# Computed substitutions in a 63-residue minibinder against RelA

The target is the bifunctional (p)ppGpp synthase/hydrolase RelA from an unclassified Variovorax, possibly one domain of it; enzymes of this family make and break the bacterial alarmone (p)ppGpp.

Target sequence: MTTSAFNHLRFDAPVPEEAVVAARAFAIKAHGDQVYGDKSYVEGHLDRVEALVRFYKLPNFFRVGAYLHDTLEDTAVTQEELAQSFGVDIGDMVDCVSGFGETRRERNEDIVGKLQHNPQYVPLKLLDRLANVEACVEEGKLEFLPMYRKEMPMYYGLFSAAYPEAYARLCRALNW

Starting binder: MSEDLRLLRAALDAGDYDAAMDVAERISKNPGSLSTDEDRAFHAELVDRIVEEDKRPEGLFAQ

Folding the sequences together gives this model.
């Protein structure tokens, strides 16, 4: 199954299960030997985000996004390559949740600006954040909880509007 | 002592939350940068400072 077979995925259209399988395979190749804790990046992080997408019953479009969402930040993959492989809408969503800048503050401000203009993609960032926070709690990496808590003021309006139940779970995990 | 540990300590001593978190995240993404037992022990000490500061109502992370 080639990635070009799914180069027309749309936000408002059904996405086949085979596209999700292809996105996972693409992410394995793109992230290579990258790790998340003691697991591969795909198993340690991307699978967790995708499981949250399924738990909250979001469309398969977001399952594809879950697997691809860090490719622009962490790999040599470009937005053009994402668009050629999965369609322009997928490339746009991944760009909206990718932060560019020298500092973490600048990168978060970049993401917030893009999500303010594309609020339909906010659920992906919300579930990405939830997965990261829950992993920190599970692994005892408590030094990062104040970081995520400090960032909530810039995100909470977007997150609470996008999916109140997932937002509430994030708030509980952060003690926000 | 690794350069990142020096930077993390300096940021915490200066009360520079944003700089401290940027450096802490960089260390987390490159655990091999802590190559000696001394560096790993010092990192754990700085992690403990962050966690205890988070508990303080008037600490670096209260705002």
């Amino acid at each position: 199954m080639t990635t070009s077979a799914f180069n027309h995925l749309r936000f408002d259209a059904p996405v086949p299960e085979e596209a999700v399988v292809a996105a996972r395979a693409f992410a394995i190749k793109a992230h290579g030997d990258q790790v998340y804790g003691d697991k591969s990046y795909v198993e340690g992080h991307l699978d967790r985000v995708e499981a949250l997408v399924r738990f909250y019953k979001l469309p398969n479009f977001f399952r594809v996004g879950a697997y691809l969402h860090d490719t622009l930040e962490d790999t040599a993959v470009t937005q053009e390559e994402l668009a050629q492989s999965f369609g322009v809408d997928i490339g746009d969503m991944v760009d909206c949740v990718s932060g560019f800048g020298e500092t973490r503050r600048e990168r978060n401000e970049d993401i917030v600006g893009k999500l303010q203009h594309n609020p339909q993609y906010v659920p992906l960032k919300l579930l990405d954040r939830l997965a990261n926070v829950e992993a920190c709690v599970e692994e005892g990496k408590l030094e990062f909880l104040p970081m995520y808590r400090k960032e909530m003021p810039m995100y909470y309006g977007l997150f609470s509007a996008a999916y109140p139940e997932a937002y509430a779970r994030l708030c509980r995990a952060l003690n926000w | 002592m690794s350069e990142d540990l020096r930077l993390l300590r300096a940021a915490l001593d200066a009360g520079d939350y944003d700089a401290a978190m940027d450096v802490a995240e960089r260390i987390s993404k490159n655990p091999g940068s802590l190559s000696t037992d001394e560096d790993r022990a010092f990192h754990a000490e700085l992690v403990d400072r962050i966690v205890e500061e988070d508990k303080r109502p008037e600490g670096l992370f209260a705002q």

All structures and outcomes here are computed: each mutant is judged from a modelled complex and the quality of its interface, not from a binding measurement.

The target site has a basic part, with Arg104, Arg105 and Arg107 beside the loop residues Glu102 and Thr103, and a more mixed part, with Leu142, Glu143, Phe144, Pro146, Met147, Arg149 and Lys150. In the starting model, binder helix 2 places Asp18, Asp22 and Glu25 against the arginines, while Tyr17, Met21, Ala24 and Ser28 face the mixed part. Helix 3 adds Val47, Ile50, Val51 and Asp54, and Phe61 in the C-terminal loop touches Pro146. The starting binder is the first incumbent.

## 1. p.Asp18Ile, p.Asp22Ser, p.Glu25Leu and p.Gln63Glu

It is through p.Asp18Ile, p.Asp22Ser, p.Glu25Leu and p.Gln63Glu that the binder is modified, and its predicted affinity for the target falls. In the incumbent, Asp18 pairs with target Arg105, Asp22 with Arg107 and Glu25 with Arg104 and Arg107. Ile18 and Ser22 make no steady contact, and Leu25 turns to Phe144. Glu63 loses a faint touch on Lys150, and the whole pose shifts. The likely reason is the loss of three acids facing arginines, though their shares cannot be separated. The starting binder remains the incumbent.

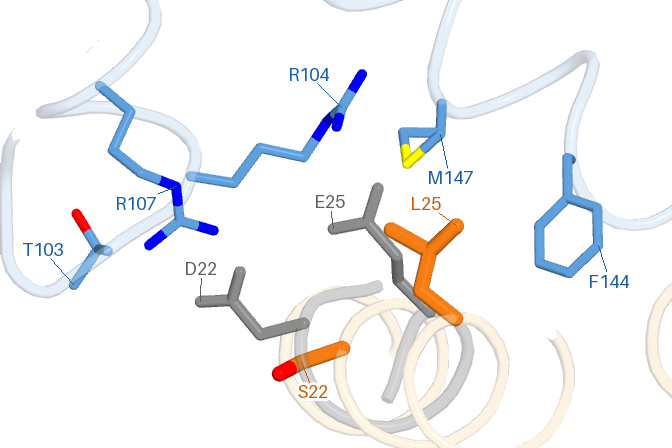
Close-up of p.Glu25Leu and p.Asp22Ser near target Arg104, Arg107 and Phe144, with the old side chains in gray, the new ones in orange and the target's residues in blue. The close-ups each come from a single predicted structure, whose polar contacts are dashed; the text follows the consensus of the predictions, so the two can differ.

## 2. p.Asp22Thr

The short version for p.Asp22Thr: likely worse binding. In the incumbent, the Asp22 side chain hydrogen-bonds to the backbone of target Arg104 and forms a salt bridge with Arg107. Thr22 only grazes Glu102, Thr103 and Arg104. Threonine is polar but uncharged, so the lost attraction to arginine probably explains the decline. With a single substitution, the effect belongs to this position. The incumbent is unchanged.

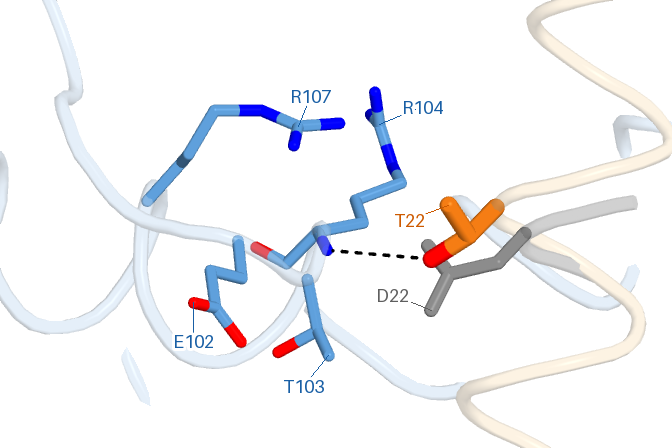
Close-up of p.Asp22Thr near target Glu102, Thr103, Arg104 and Arg107.

## 3. p.Glu25Gln and p.Val47Met

As a variant of the incumbent, the mutant with p.Glu25Gln and p.Val47Met is a weaker predicted binder of the target. Glu25, on helix 2, has salt bridges with target Arg104 and Arg107; Gln25 keeps a hydrogen bond to Arg104 and lies against Phe144 and Met147. On helix 3, Met47 stays against Glu143, as Val47 does. Binder Lys29 even gains a salt bridge with Asp74. Exchanging a charged pair for a neutral hydrogen bond may be the cost, but the methionine cannot be excluded. The incumbent stands.

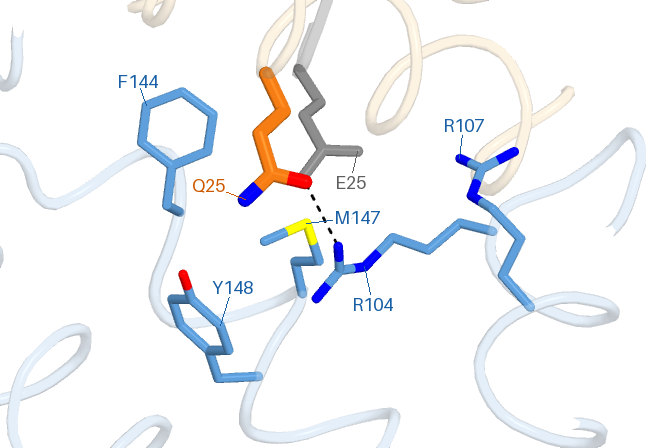
Close-up of p.Glu25Gln near target Arg104, Arg107, Phe144 and Met147.

## 4. p.Asp22Asn

It is through p.Asp22Asn that the binder is modified, and its predicted affinity for the target falls. Asparagine is close to aspartate in size but carries no charge. The hydrogen bond to the backbone of target Arg104 and the salt bridge with Arg107 both give way to light touches on the same two arginines. Binder Gln63 picks up a contact with Pro153, which evidently does not compensate. As with threonine, the missing negative charge is the likeliest reason. The incumbent keeps Asp22.

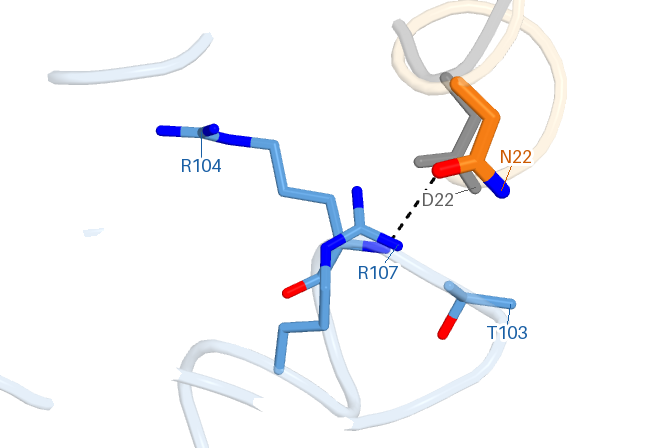
Close-up of p.Asp22Asn near target Thr103, Arg104 and Arg107.

## 5. p.Asp18Trp and p.Ile50Lys

The short version for p.Asp18Trp with p.Ile50Lys: likely much worse binding. In the incumbent, Asp18 pairs with target Arg105 and Ile50 lies against Glu143. The mutant's model gives no dependable placement of the binder, so its new contacts cannot be read. Trp18 is bulky and uncharged where an acid met an arginine, which may contribute; Lys50 could in principle attract Glu143, yet no such pairing can be confirmed. The two effects remain entangled, and the incumbent is retained.

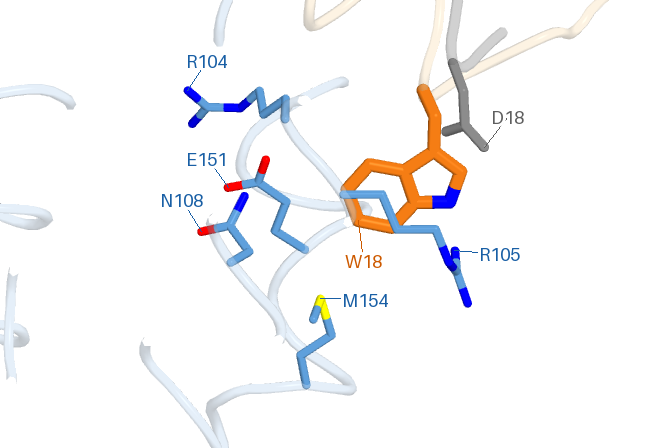
Close-up of p.Asp18Trp near target Arg104, Arg105, Asn108, Glu151 and Met154.

## 6. p.Phe42Leu and p.Val51Ile

As a variant of the incumbent, the mutant with p.Phe42Leu and p.Val51Ile is a stronger predicted binder of the target. Both positions lie on helix 3. Val51 touches target Leu142; the larger Ile51 reaches Leu142 and Glu143. Residue 42 has no steady target contact before or after. The Asp22 salt bridge with Arg107 disappears from this model, so the gain comes despite that loss. Extra hydrophobic contact from Ile51 is a plausible reason, but an indirect effect of Leu42 is not ruled out. Both substitutions enter the new incumbent.

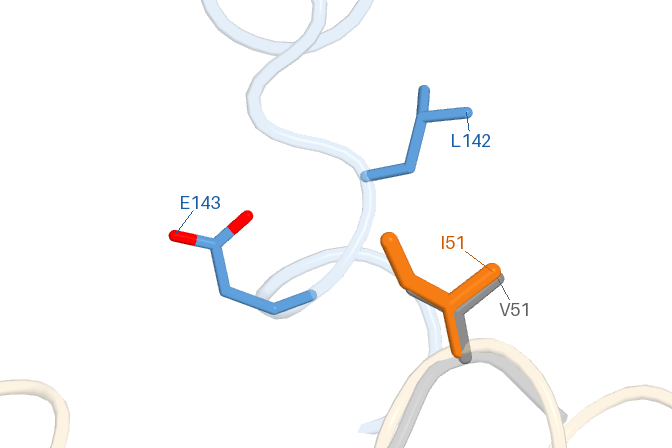
Close-up of p.Val51Ile near target Leu142 and Glu143.

## 7. p.Ile50Gln and p.Phe61Leu

It is through p.Ile50Gln and p.Phe61Leu that the binder is modified, and its predicted affinity for the target falls sharply. In the incumbent, Ile50 on helix 3 sits against target Glu143, and Phe61 in the C-terminal loop sits against Pro146. The mutant's binding pose is too uncertain to show what replaces them. Gln50 is more polar and Leu61 lacks an aromatic ring, so either could weaken these contacts. The incumbent retains Ile50 and Phe61.

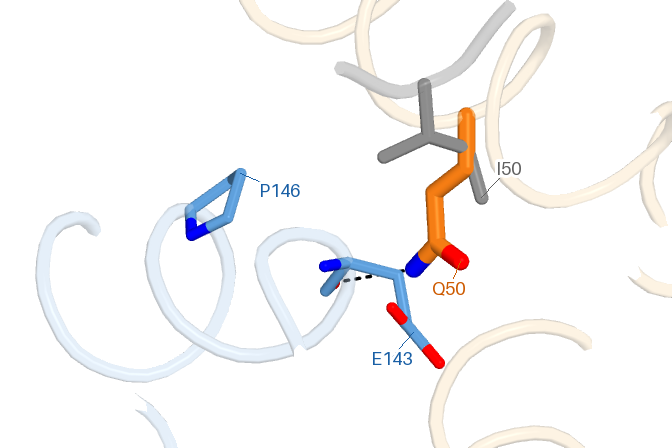
Close-up of p.Ile50Gln near target Glu143 and Pro146.

## 8. p.Asp22Pro, p.Val47Ile, p.Ile50Leu and p.Asp54Ser

The short version for p.Asp22Pro, p.Val47Ile, p.Ile50Leu and p.Asp54Ser: likely much worse binding. The incumbent's Asp22 touches target Thr103 and hydrogen-bonds to the backbone of Arg104; Val47 and Ile50 meet Glu143; Asp54 contacts Pro146 and pairs with Arg149. None of these can be traced reliably in the mutant. Proline tends to disrupt a helix, and serine removes the charge facing Arg149, so both are reasonable suspects, but neither is isolated. The incumbent does not change.

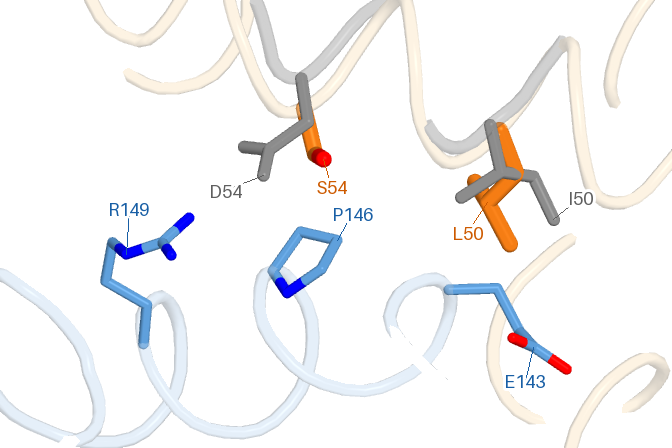
Close-up of p.Asp54Ser and p.Ile50Leu, with the variant laid onto the earlier design's pose, near target Glu143, Pro146 and Arg149.

## 9. p.Asp22Gln and p.Phe61Met

As a variant of the incumbent, the mutant with p.Asp22Gln and p.Phe61Met is a much weaker predicted binder of the target. Asp22 contacts target Thr103 and the backbone of Arg104 in the incumbent, while Phe61 lies on Pro146. The mutant has no trustworthy pose from which to read replacements. Gln22 is longer and neutral, and the loss of the acid beside the arginines may matter; Met61 changes a second contact at the same time. The incumbent is kept.

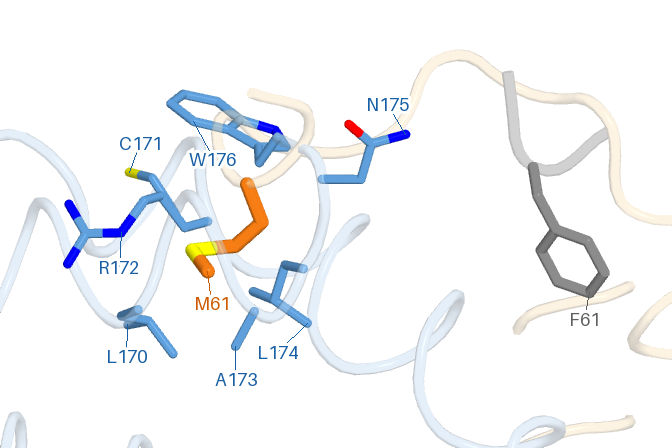
Close-up of p.Phe61Met, with the variant laid onto the earlier design's pose, near target Leu170, Arg172, Leu174 and Trp176.

## 10. p.Asp18Ser, p.Glu25Trp, p.Ile51Leu and p.Gln63His

It is through p.Asp18Ser, p.Glu25Trp, p.Ile51Leu and p.Gln63His that the binder is modified, and its predicted affinity for the target falls sharply. In the incumbent, Glu25 pairs with target Arg104 and Arg107, and Ile51 covers Leu142 and Glu143. Asp18 and Gln63 make only faint contacts, Asp18 with Arg105 and Lys150. The mutant's placement is unreliable. Two acids vanish from a basic surface, a likely contributor, but four simultaneous changes allow no finer assignment. The incumbent holds.

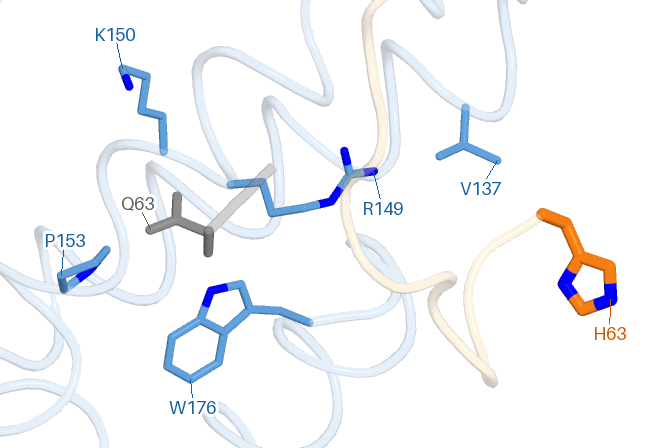
Close-up of p.Gln63His, with the variant laid onto the earlier design's pose, near target Arg149, Lys150, Pro153 and Trp176.

## 11. p.Glu25Leu, p.Ile51Thr, p.Asp54Arg and p.Phe61Ala

The short version for p.Glu25Leu, p.Ile51Thr, p.Asp54Arg and p.Phe61Ala: likely much worse binding. The incumbent uses Glu25 against target Arg104 and Arg107, Ile51 against Leu142 and Glu143, Asp54 against Pro146 and Arg149, and Phe61 against Pro146. The model no longer settles on a clear interface. Arg54 would place positive charge near Arg149, while Thr51 and Ala61 are smaller than the residues they replace. These are plausible joint costs, not separate findings. The incumbent remains.

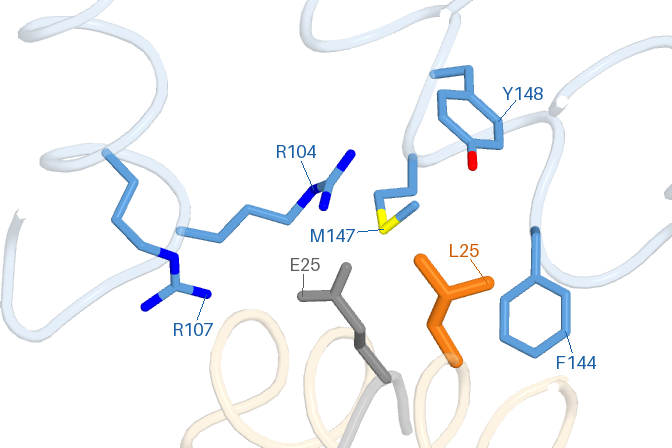
Close-up of p.Glu25Leu near target Arg104, Arg107, Phe144 and Met147.

## 12. p.Ala24Leu

As a variant of the incumbent, the p.Ala24Leu mutant is a stronger predicted binder of the target. Ala24, on helix 2, touches only target Phe144. Leu24 keeps that contact and adds Glu143. The larger hydrophobic side chain probably fills space that alanine leaves open beside the phenylalanine. This substitution is made alone, so the predicted gain belongs to it. Leu24 joins Leu42 and Ile51 in the new incumbent.

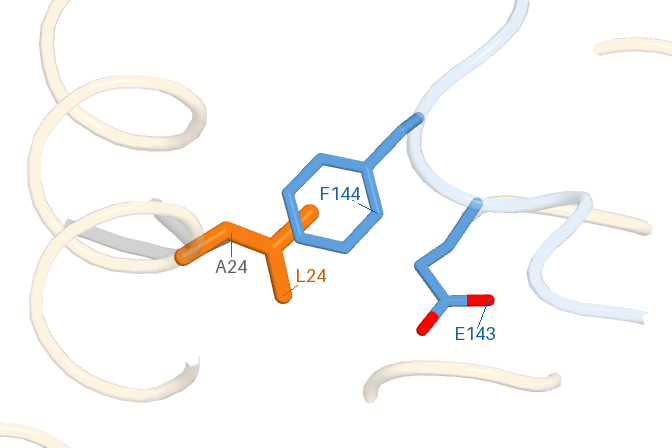
Close-up of p.Ala24Leu near target Glu143 and Phe144.

## 13. p.Leu24Phe and p.Lys29Met

It is through p.Leu24Phe and p.Lys29Met that the binder is modified, and its predicted affinity for the target falls sharply. Leu24 lies against target Glu143 and Phe144, and Lys29, further along helix 2, lightly touches Asp74. The mutant gives no firm pose. Phenylalanine may be too bulky for the space leucine occupies, but Met29 also removes a positive charge near Asp74, so the cause is unresolved. The incumbent retains Leu24 and Lys29.

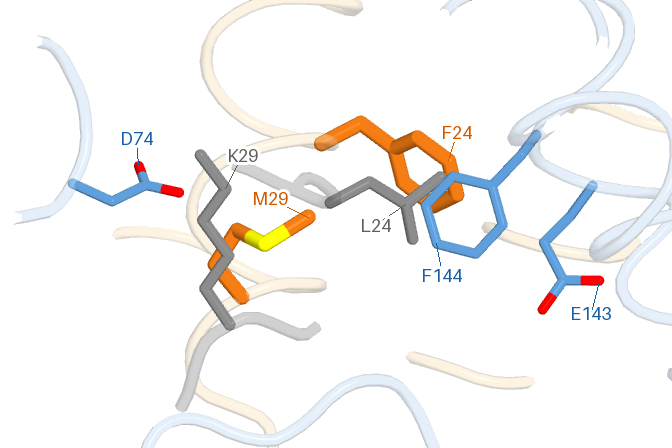
Close-up of p.Leu24Phe and p.Lys29Met near target Asp74, Glu143 and Phe144.

## 14. p.Glu25Asp and p.Gln63Leu

The short version for p.Glu25Asp with p.Gln63Leu: likely much worse binding. Glu25 pairs with target Arg104 and Arg107; the shorter Asp25 pairs with Arg104 alone. Leu63, in the C-terminal loop, gains a contact with Arg149 where Gln63 has no steady one. Losing one charged partner may cost something, but the contacts do not account for so large a drop. Neither substitution is carried forward.

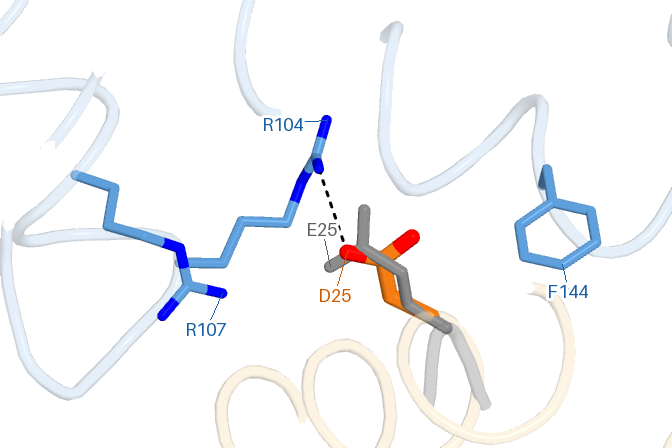
Close-up of p.Glu25Asp near target Arg104, Arg107 and Phe144.

## 15. p.Met21Phe, p.Glu25Asp, p.Ser28Gly and p.Thr36Ser

As a variant of the incumbent, the mutant with p.Met21Phe, p.Glu25Asp, p.Ser28Gly and p.Thr36Ser is a stronger predicted binder of the target. Met21 touches only target Met147, whereas Phe21 spans Pro146, Met147 and Lys150. Asp25 keeps the pairing with Arg104 but not that with Arg107. Gly28 gives up a contact with Phe144, and residue 36 touches nothing steadily in either form. Elsewhere, Leu60 reaches Pro146 and Phe61 reaches Lys150, while Lys29 comes unfavorably close to Arg104. The broad aromatic contact of Phe21 is a likely contributor, though the gain belongs to the set. All four substitutions enter the new incumbent.

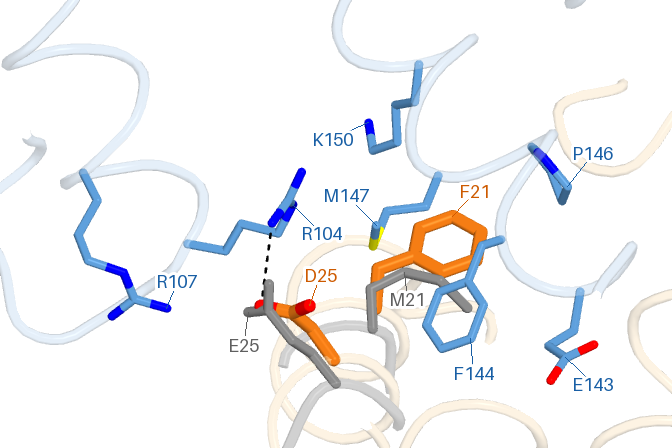
Close-up of p.Glu25Asp and p.Met21Phe near target Arg104, Phe144, Pro146, Met147 and Lys150.

## 16. p.Tyr17Asn, p.Leu24Met, p.Val47Ile and p.Asp54Asn

It is through p.Tyr17Asn, p.Leu24Met, p.Val47Ile and p.Asp54Asn that the binder is modified, and its predicted affinity for the target falls sharply. Many contacts survive: Asn17 with target Lys150, Met24 with Glu143 and Phe144, and Ile47 with Glu143. Asn54 stays on Pro146 but exchanges its salt bridge with Arg149 for a hydrogen bond. Asp18 also loses its pairing with Lys150, and Leu60 its contact with Pro146. Weaker charge pairing may contribute, yet the size of the drop is not fully explained. The incumbent is unchanged.

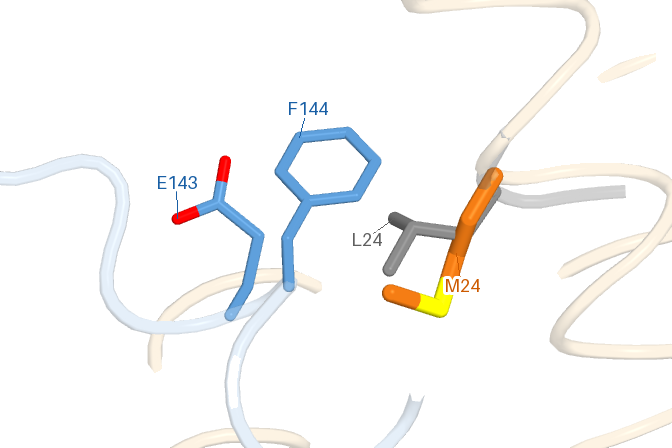
Close-up of p.Leu24Met near target Glu143 and Phe144.

## 17. p.Tyr17Phe, p.Leu24Val, p.Asp54Ser and p.Leu60Asn

The short version for p.Tyr17Phe, p.Leu24Val, p.Asp54Ser and p.Leu60Asn: likely worse binding. Phe17 only brushes target Lys150, where Tyr17 makes a fuller contact. Val24 keeps Phe144 but loses Glu143; Ser54 keeps Pro146 but loses the salt bridge with Arg149; Asn60 no longer touches Pro146. Ile51 also leaves Glu143. The combined loss of contact and charge is a reasonable explanation, without a ranking among the four. The incumbent stands.

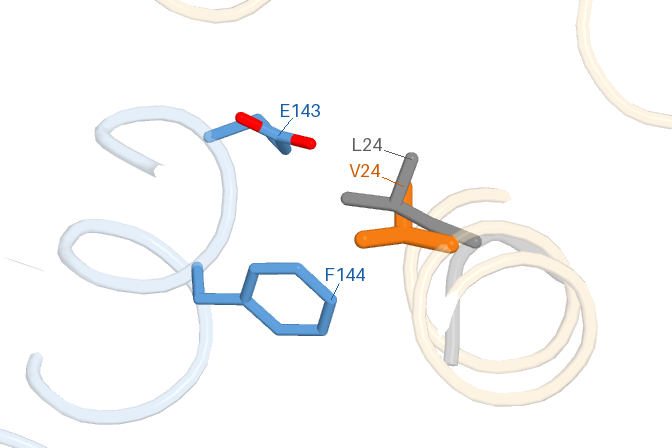
Close-up of p.Leu24Val near target Glu143 and Phe144.

## The final design

The best design overall is the mutant from section 15. It differs from the starting binder by p.Met21Phe, p.Ala24Leu, p.Glu25Asp, p.Ser28Gly, p.Thr36Ser, p.Phe42Leu and p.Val51Ile, and is predicted to bind far better than the start.

Final binder: MSEDLRLLRAALDAGDYDAAFDVLDRIGKNPGSLSSDEDRALHAELVDRIIEEDKRPEGLFAQ

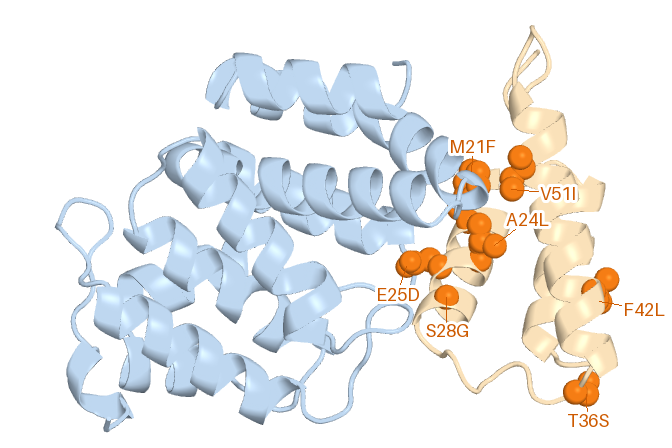
The whole final complex, with the target in pale blue, the binder in pale orange and the side chains that differ from the start as orange spheres.

## What this target wants from a binder

The predictions favor acids on helix 2 facing the target's arginines. Asp22 has the firmest support: threonine and asparagine, each tried alone, are both predicted to weaken binding. At position 25, every neutral replacement appears in a weaker mutant, always in company; aspartate appears in one weaker and one stronger set, so its own effect is open. Asp18 and Asp54 also pair with basic residues, and no replacement at either improves the prediction, but none is tested alone.

Beside Glu143 and Phe144, position 24 favors leucine over alanine. Phenylalanine, methionine and valine there all occur in weaker combinations, so leucine is the safest choice, not a proven optimum. Phe21 suits the surface of Pro146, Met147 and Lys150, and Ile51 suits Leu142 and Glu143, although both arrive with other substitutions. Val47, Ile50 and Phe61 are best left hydrophobic as they are, since no tested alternative helps.

The main things to avoid are neutral side chains in place of Asp22 and, more tentatively, positive charge near Arg149 or proline within helix 2. Contacts alone are an incomplete guide: some mutants keep many of them and still fare much worse in the predictions.